Scientist: The target is a helix-turn-helix domain protein from Planctomycetia, possibly just one domain of it, and the binder is a 94-residue minibinder.

Target sequence: MEPSPTSLQLLTVPEVGERLKISTSAVYRLVESGRLSCHRIGNGRGVIRVSECDLREYLESCRQSRSTREPQAMVTRKPLRHLSA

Starting binder: GPPPVEVPEEIMEEIKAFMEKNGIGEDLPEYMQRRIIEQVARDNPEEIRRGMSPLEMIRNIRYAAMDIRDNMPVSEEEAEAYDRLIDTLEEMLQ

Predicted complex (target, then binder):
């Protein structure tokens, strides 16, 4: 089963949590703060669905480059679960 | 075997007591309240043990209700009940 990125794939909140290795509560916070874009499908409030593009954009916004873009503050490293990546 | 993460009963009792003290979900059947309690406990066990603030607790109860309504098999009647709870919690967060 190969996913083709040529079509829109939508993830549920629990699926996003699995992809990011964070809780569903954390995903809801990201959506509500605007840090993770989503689609709201259906009437009223709608159900939250996250596209692969939305997820990719969020991950790019999270990328820490420690070599060139630091502000004029002290050097800081973030201990991330995926540091070896 | 079952998933390795079991929901600690002390955490569930804390969430239940919070909901009772604040009148949250009192018009829901007990099984629906239990679904919310279990979800909040599963998502936030360490944060609750450290002392979650009342506003954070309300926020997380709301997320659990949203998740159950949106992503689990629920009837239309159940979905409407969760929607009413979500609206109430949003007002409390203002």
């Amino acid at each position: 089963m190969e996913p083709s990125p040529t079509s829109l794939q939508l993830l549920t909140v629990p699926e996003v949590g699995e992809r990011l290795k964070i809780s569903t509560s954390a995903v809801y916070r990201l959506v509500e703060s605007g840090r993770l874009s989503c689609h709201r499908i259906g009437n009223g409030r709608g159900v939250i669905r996250v596209s692969e593009c939305d997820l990719r954009e969020y991950l790019e916004s999270c990328r820490q480059s420690r070599s060139t873009r630091e502000p004029q503050a002290m050097v800081t490293r973030k201990p991330l679960r995926h540091l070896s990546a | 075997g079952p998933p390795p993460v079991e929901v600690p009963e002390e955490i569930m009792e804390e969430i239940k007591a919070f909901m009772e003290k604040n009148g949250i979900g009192e018009d829901l059947p007990e099984y629906m309240q239990r679904r919310i309690i279990e979800q909040v406990a599963r998502d936030n066990p360490e944060e609750i043990r450290r002392g979650m603030s009342p506003l954070e607790m309300i926020r997380n109860i709301r997320y659990a209700a949203m998740d159950i309504r949106d992503n689990m098999p629920v009837s239309e009647e159940e979905a409407e009940a969760y929607d009413r709870l979500i609206d109430t919690l949003e007002e409390m967060l203002q």

Where is the site?

Colleague: It spans the target's helical residues V13, P14, T24, S25, Y28, R29 and E32, strand residues V47, I48 and R49, and loop residues T12, S23 and R45. All structures and outcomes here are computed, with no measured affinities behind them.

Scientist: What does the swap D70R do, in the binder's fourth helix?

Colleague: It is predicted to be strongly deleterious. D70 rests against the target's V47, whereas the arginine candidate has no reliable pose. A long, positive side chain may suit this arginine-rich part of the target poorly. The starting design remains the current lead.

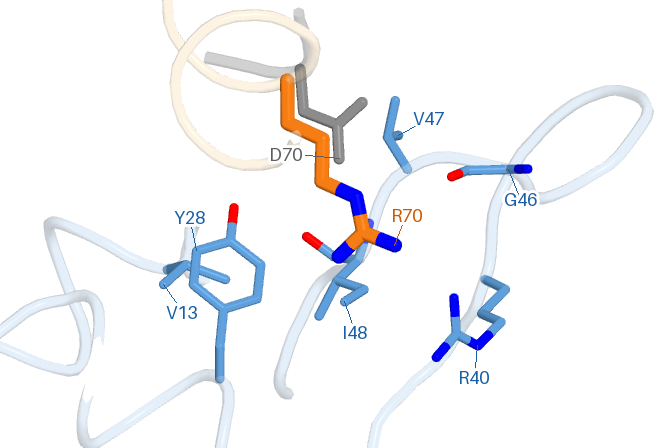
D70R laid onto the earlier pose, with the old side chain gray, the new one orange, and target residues including R40, V47 and I48 blue. Throughout, dashed lines are the polar contacts of just the one model drawn; some don't hold up in repeat predictions, and the text doesn't count them.

Scientist: And M72Y, in the loop after that helix?

Colleague: That candidate outperforms in silico and becomes the current lead. Methionine has no stable target contact, while tyrosine grazes the target's P14. Aromatic rings pair well with proline, though so light a touch is only a tentative explanation.

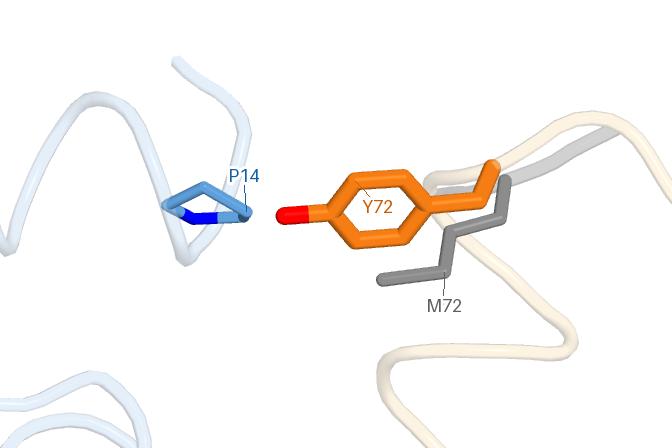
M72Y beside the target's P14.

Scientist: What about I61L, in helix 4?

Colleague: It is predicted to be neutral, so I61 stays. Neither side chain keeps contact with the target, and the two are alike in size and hydrophobicity.

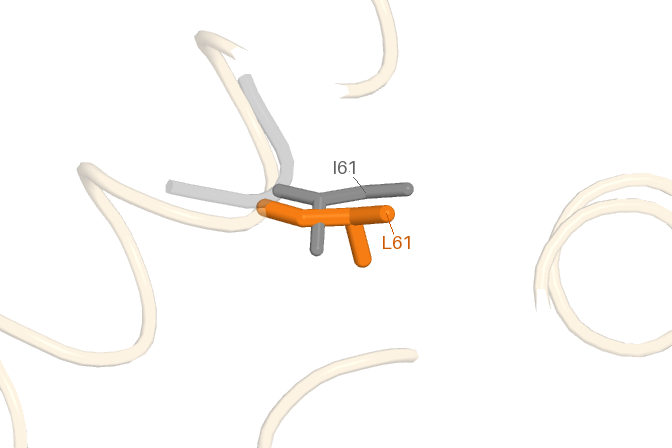
I61L, with no target residue near enough to draw.

Scientist: How does D70W fare?

Colleague: It is far inferior by the score and is dropped. Tryptophan lies against the target's V47 just as aspartate does, so that contact alone seems insufficient. The lost charge or added bulk may be responsible.

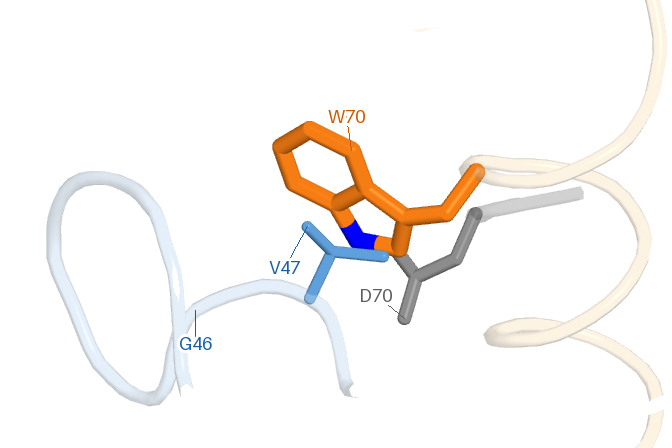
D70W with the target's G46 and V47.

Scientist: What happens with D67E, a turn earlier on that helix?

Colleague: It underperforms badly in silico. Both acids touch the target's P14, T24 and Y28, and E67 adds a hydrogen bond to T24 and a backbone one to Y28. However, the binder's D43 loses its hydrogen bonds to target S25, and the binder's N71 loses its bond to Y28. The extra methylene may unsettle the surrounding fit.

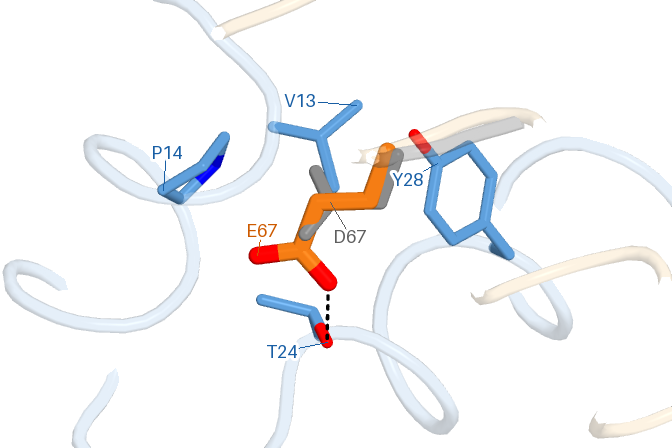
D67E among the target's V13, P14, T24 and Y28.

Scientist: And N44T, in the loop after helix 2?

Colleague: This swap is predicted to be beneficial and joins M72Y in the current lead. Asparagine brushes the target's S25 and R29, threonine only S25. Farther off, binder Y72 settles against target P14, and target R45 forms a salt bridge with binder D70 in place of binder D87 and E90. The benefit may therefore be indirect.

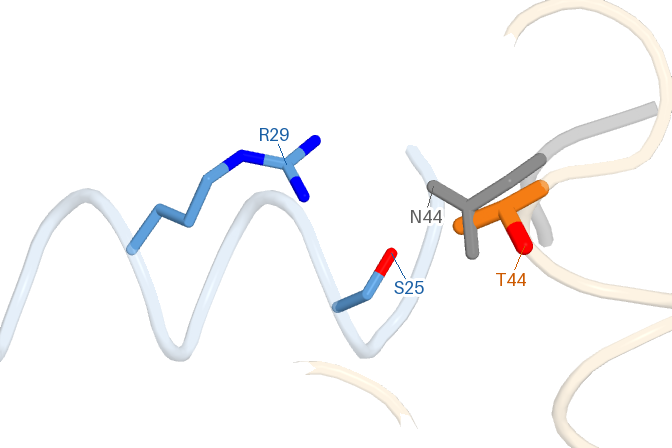
N44T near the target's S25 and R29.

Scientist: What does N71D do, at the end of helix 4?

Colleague: It is far inferior by the score. N71 sits against the target's P14 and hydrogen-bonds to its Y28 and R49, while the aspartate candidate cannot be placed with confidence. An acid might seem a natural partner for arginine, but it lacks the amide's hydrogen bond donor, which may matter here.

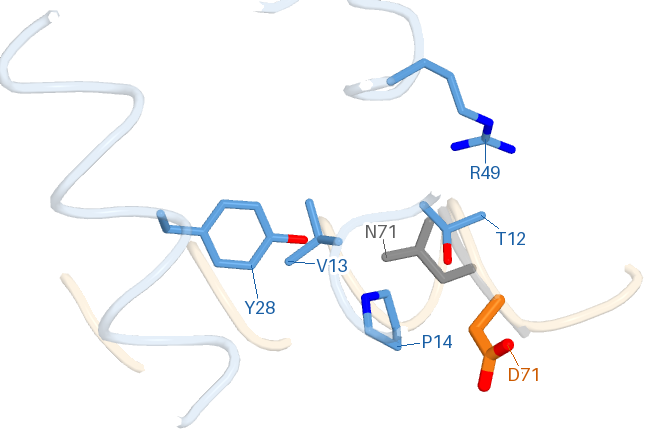
N71D with target residues including P14, Y28 and R49.

Scientist: How about I86Y, in helix 5?

Colleague: The candidate comes out about level with the current lead and is not kept. Either residue leans on the target's R45. Binder D43 gains contacts with target T24, and binder D67 changes how it bonds to target Y28, without a clear net effect.

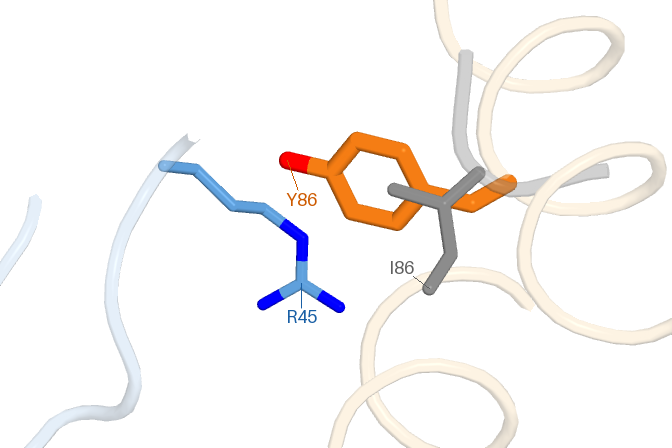
I86Y beside the target's R45.

Scientist: And D70K?

Colleague: The prediction is strongly deleterious. D70 now has a salt bridge to the target's R45 as well as its V47 contact, and lysine yields no dependable pose. Putting a positive charge where an acid pairs with arginine plausibly turns attraction into repulsion.

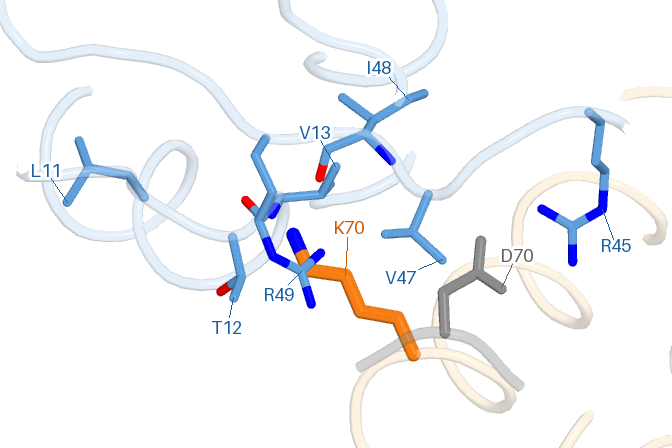
D70K laid onto the earlier pose, with target residues including R45, V47 and R49.

Scientist: What comes of M66R, in the middle of helix 4?

Colleague: It underperforms by a wide margin in silico. Methionine lies against the target's Y28. Arginine keeps that contact and reaches the target's R45 and I48, but brings its charge close to R40 and R45. Binder D87 replaces D70 as R45's partner, and binder Y72 loses its packing with target P14. Repulsion probably outweighs the added contact.

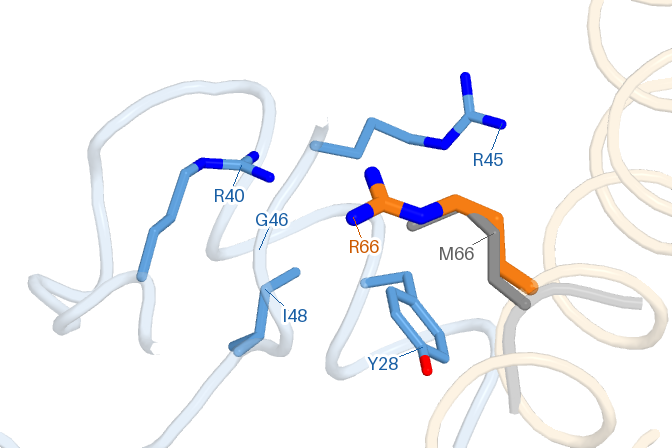
M66R with target residues including Y28, R40, R45 and I48.

Scientist: What about I86V?

Colleague: It is inferior by the score, so isoleucine stays. Valine still touches the target's R45, but that arginine's salt bridge moves from binder D70 to D87. Binder D67 gains a hydrogen bond to target Y28 and loses touch with P14. Since tyrosine is tolerated, this position may need enough bulk to hold R45 in place.

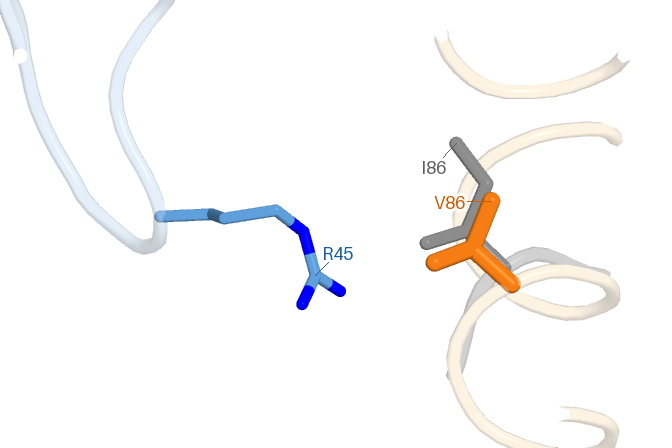
I86V next to the target's R45.

Scientist: How does D70Q do?

Colleague: It is predicted to be highly deleterious. Glutamine keeps the contact with the target's V47 but cannot form the R45 salt bridge. Among other shifts, binder N71 loses its hydrogen bond to target Y28. That a neutral polar residue also fails suggests the negative charge itself matters.

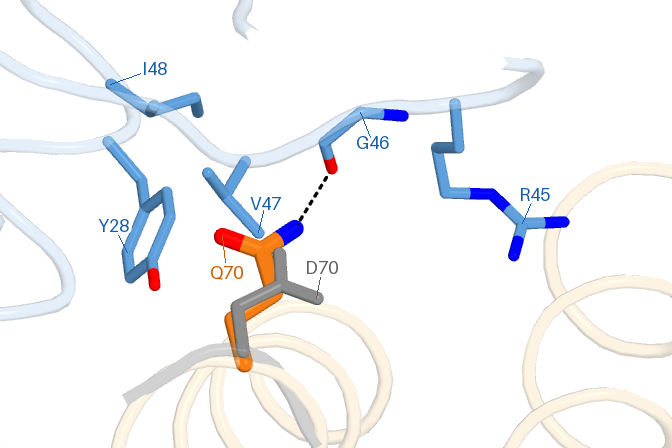
D70Q with target residues including Y28, R45 and V47.

Scientist: And Y63R, in helix 4?

Colleague: That candidate falls far below the current lead in silico. Y63 lies across the target's S25, Y28, R29 and E32 and hydrogen-bonds to E32. With arginine, no trustworthy pose emerges. It could in principle pair with E32, but it probably cannot replace the ring's broad packing, and R29 carries a like charge.

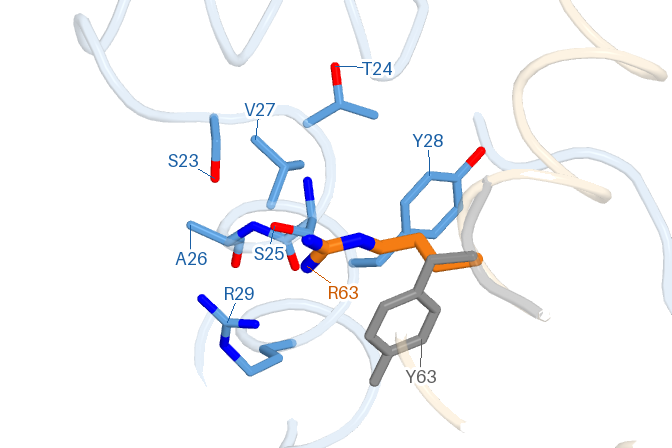
Y63R laid onto the earlier pose, with target residues including S25, Y28 and R29.

Scientist: What does D43Q+N60A do, in helices 2 and 4?

Colleague: Together they are predicted to be severely deleterious. D43 touches the target's S23 and S25 and hydrogen-bonds to the S25 backbone, while N60 only skims S25 and R29. The new candidate's pose is uncertain. D43 has more contact to lose, but the blame cannot be divided between the swaps.

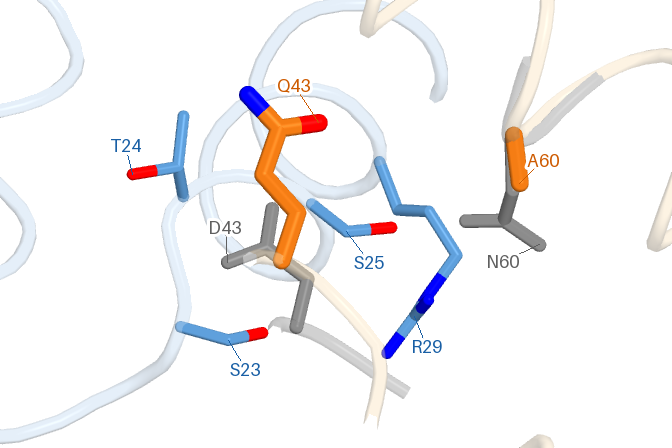
D43Q+N60A with the target's S23, T24, S25 and R29.

Scientist: And D70P?

Colleague: It underperforms heavily in silico. Aspartate's contacts with the target's R45 and V47 give way to an unreliable pose. Proline removes the charge and also lacks the backbone NH that a helix uses, so it may distort helix 4.

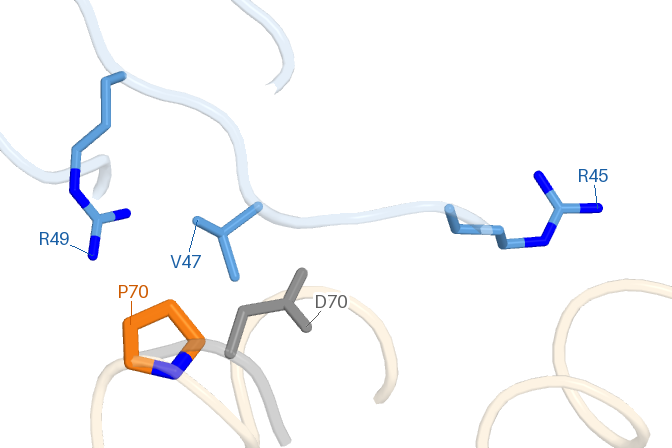
D70P with the target's R45, V47 and R49.

Scientist: How does D43E compare?

Colleague: It is inferior by the score. Glutamate still touches the target's S23 and hydrogen-bonds to S23 and T24, but gives up S25, including the backbone bond. Binder D67 also loses contact with target P14. With charge unchanged, the shorter reach of aspartate seems to fit better.

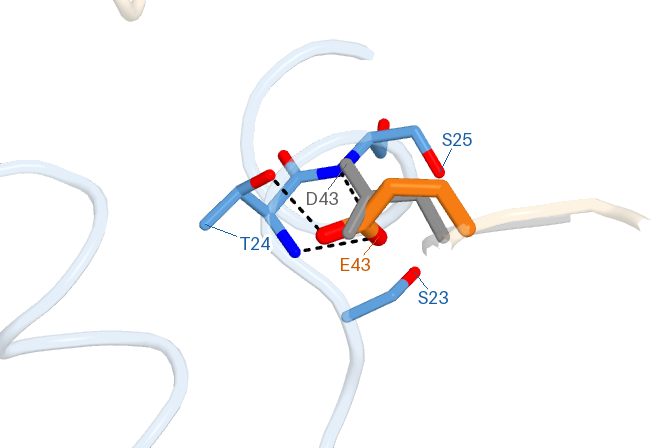
D43E beside the target's S23, T24 and S25.

Scientist: What about D67N+E90D, in helices 4 and 5?

Colleague: The pair is superior by the score and enters the current lead. N67 keeps aspartate's contacts with the target's T24 and Y28, including the backbone hydrogen bond, but leaves P14. Position 90 has no lasting target contact before or after. Binder Q39 gains a hydrogen bond to target T24, and binder D70 a backbone one to target R49. This candidate alone cannot show which swap helps.

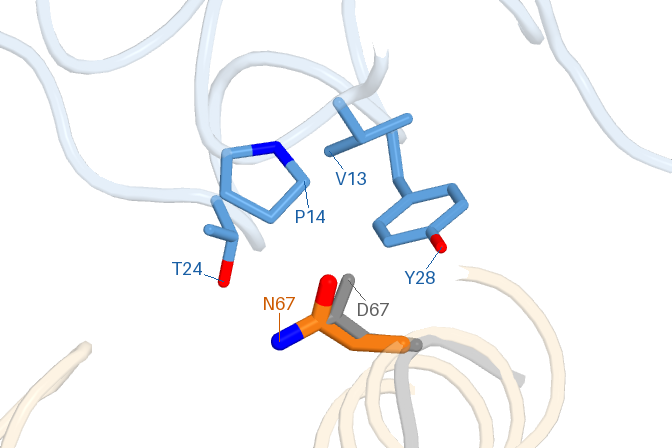
D67N among the target's V13, P14, T24 and Y28.

Scientist: And N67D, with D90 left in place?

Colleague: It is predicted to be strongly deleterious, so N67 stays. Aspartate touches the target's P14 in place of T24. The binder loses Q39's bond to T24, D70's bridge to R45 and Y72's packing with P14, although its D43 gains a bond to S25 and its D87 a bridge to R45. This isolates position 67 and points to asparagine as the useful swap. As glutamate also fares poorly, a neutral amide appears to suit this spot better than an acid.

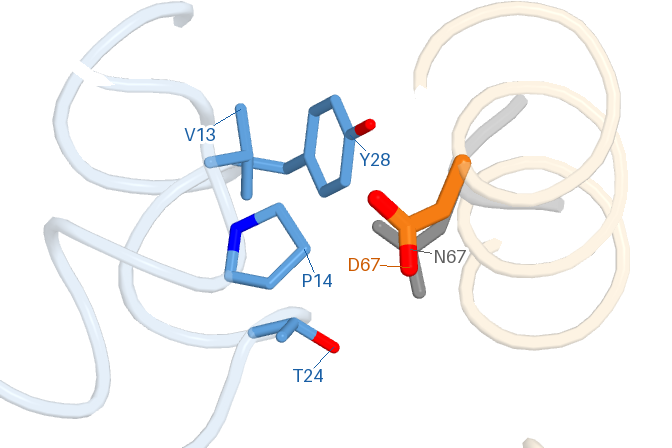
N67D among the target's V13, P14, T24 and Y28.

Scientist: Which design is best overall?

Colleague: The one carrying N44T+D67N+M72Y+E90D. It far outperforms the starting design in silico, and its interface is predicted with confidence.

Final binder: GPPPVEVPEEIMEEIKAFMEKNGIGEDLPEYMQRRIIEQVARDTPEEIRRGMSPLEMIRNIRYAAMNIRDNYPVSEEEAEAYDRLIDTLDEMLQ

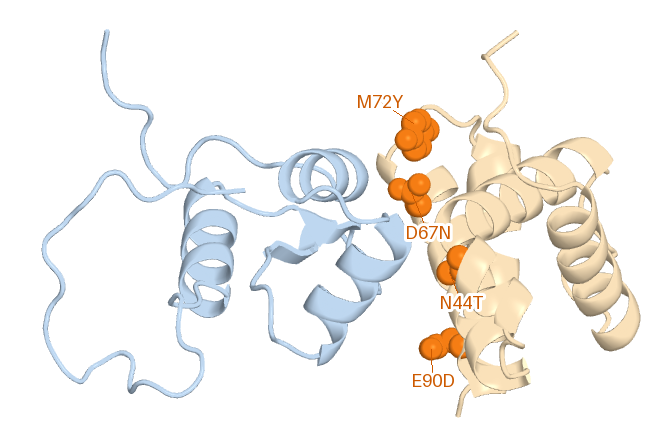
The final complex, with the target pale blue, the binder pale orange and the side chains that differ from the start as orange spheres.

Scientist: So what does this target want from a binder?

Colleague: The predictions favor an interface carried by binder helix 4. That means aromatic Y63 across the target helix, uncharged M66 and N67 against target Y28, a short acid at 70 by target R45 and V47, and the N71 amide bonding to target Y28 and R49. Binder R62 and D83 also form modelled salt bridges with target E32 and R45, respectively, though no swap tests them.

Around that core, they favor aspartate at binder position 43 for the target's S25 backbone, threonine at 44, tyrosine at 72 against target P14, and something larger than valine at 86. They disfavor positive charge at 63, 66 or 70, acids at 67 or 71, a longer side chain at 43, and every replacement tried for D70.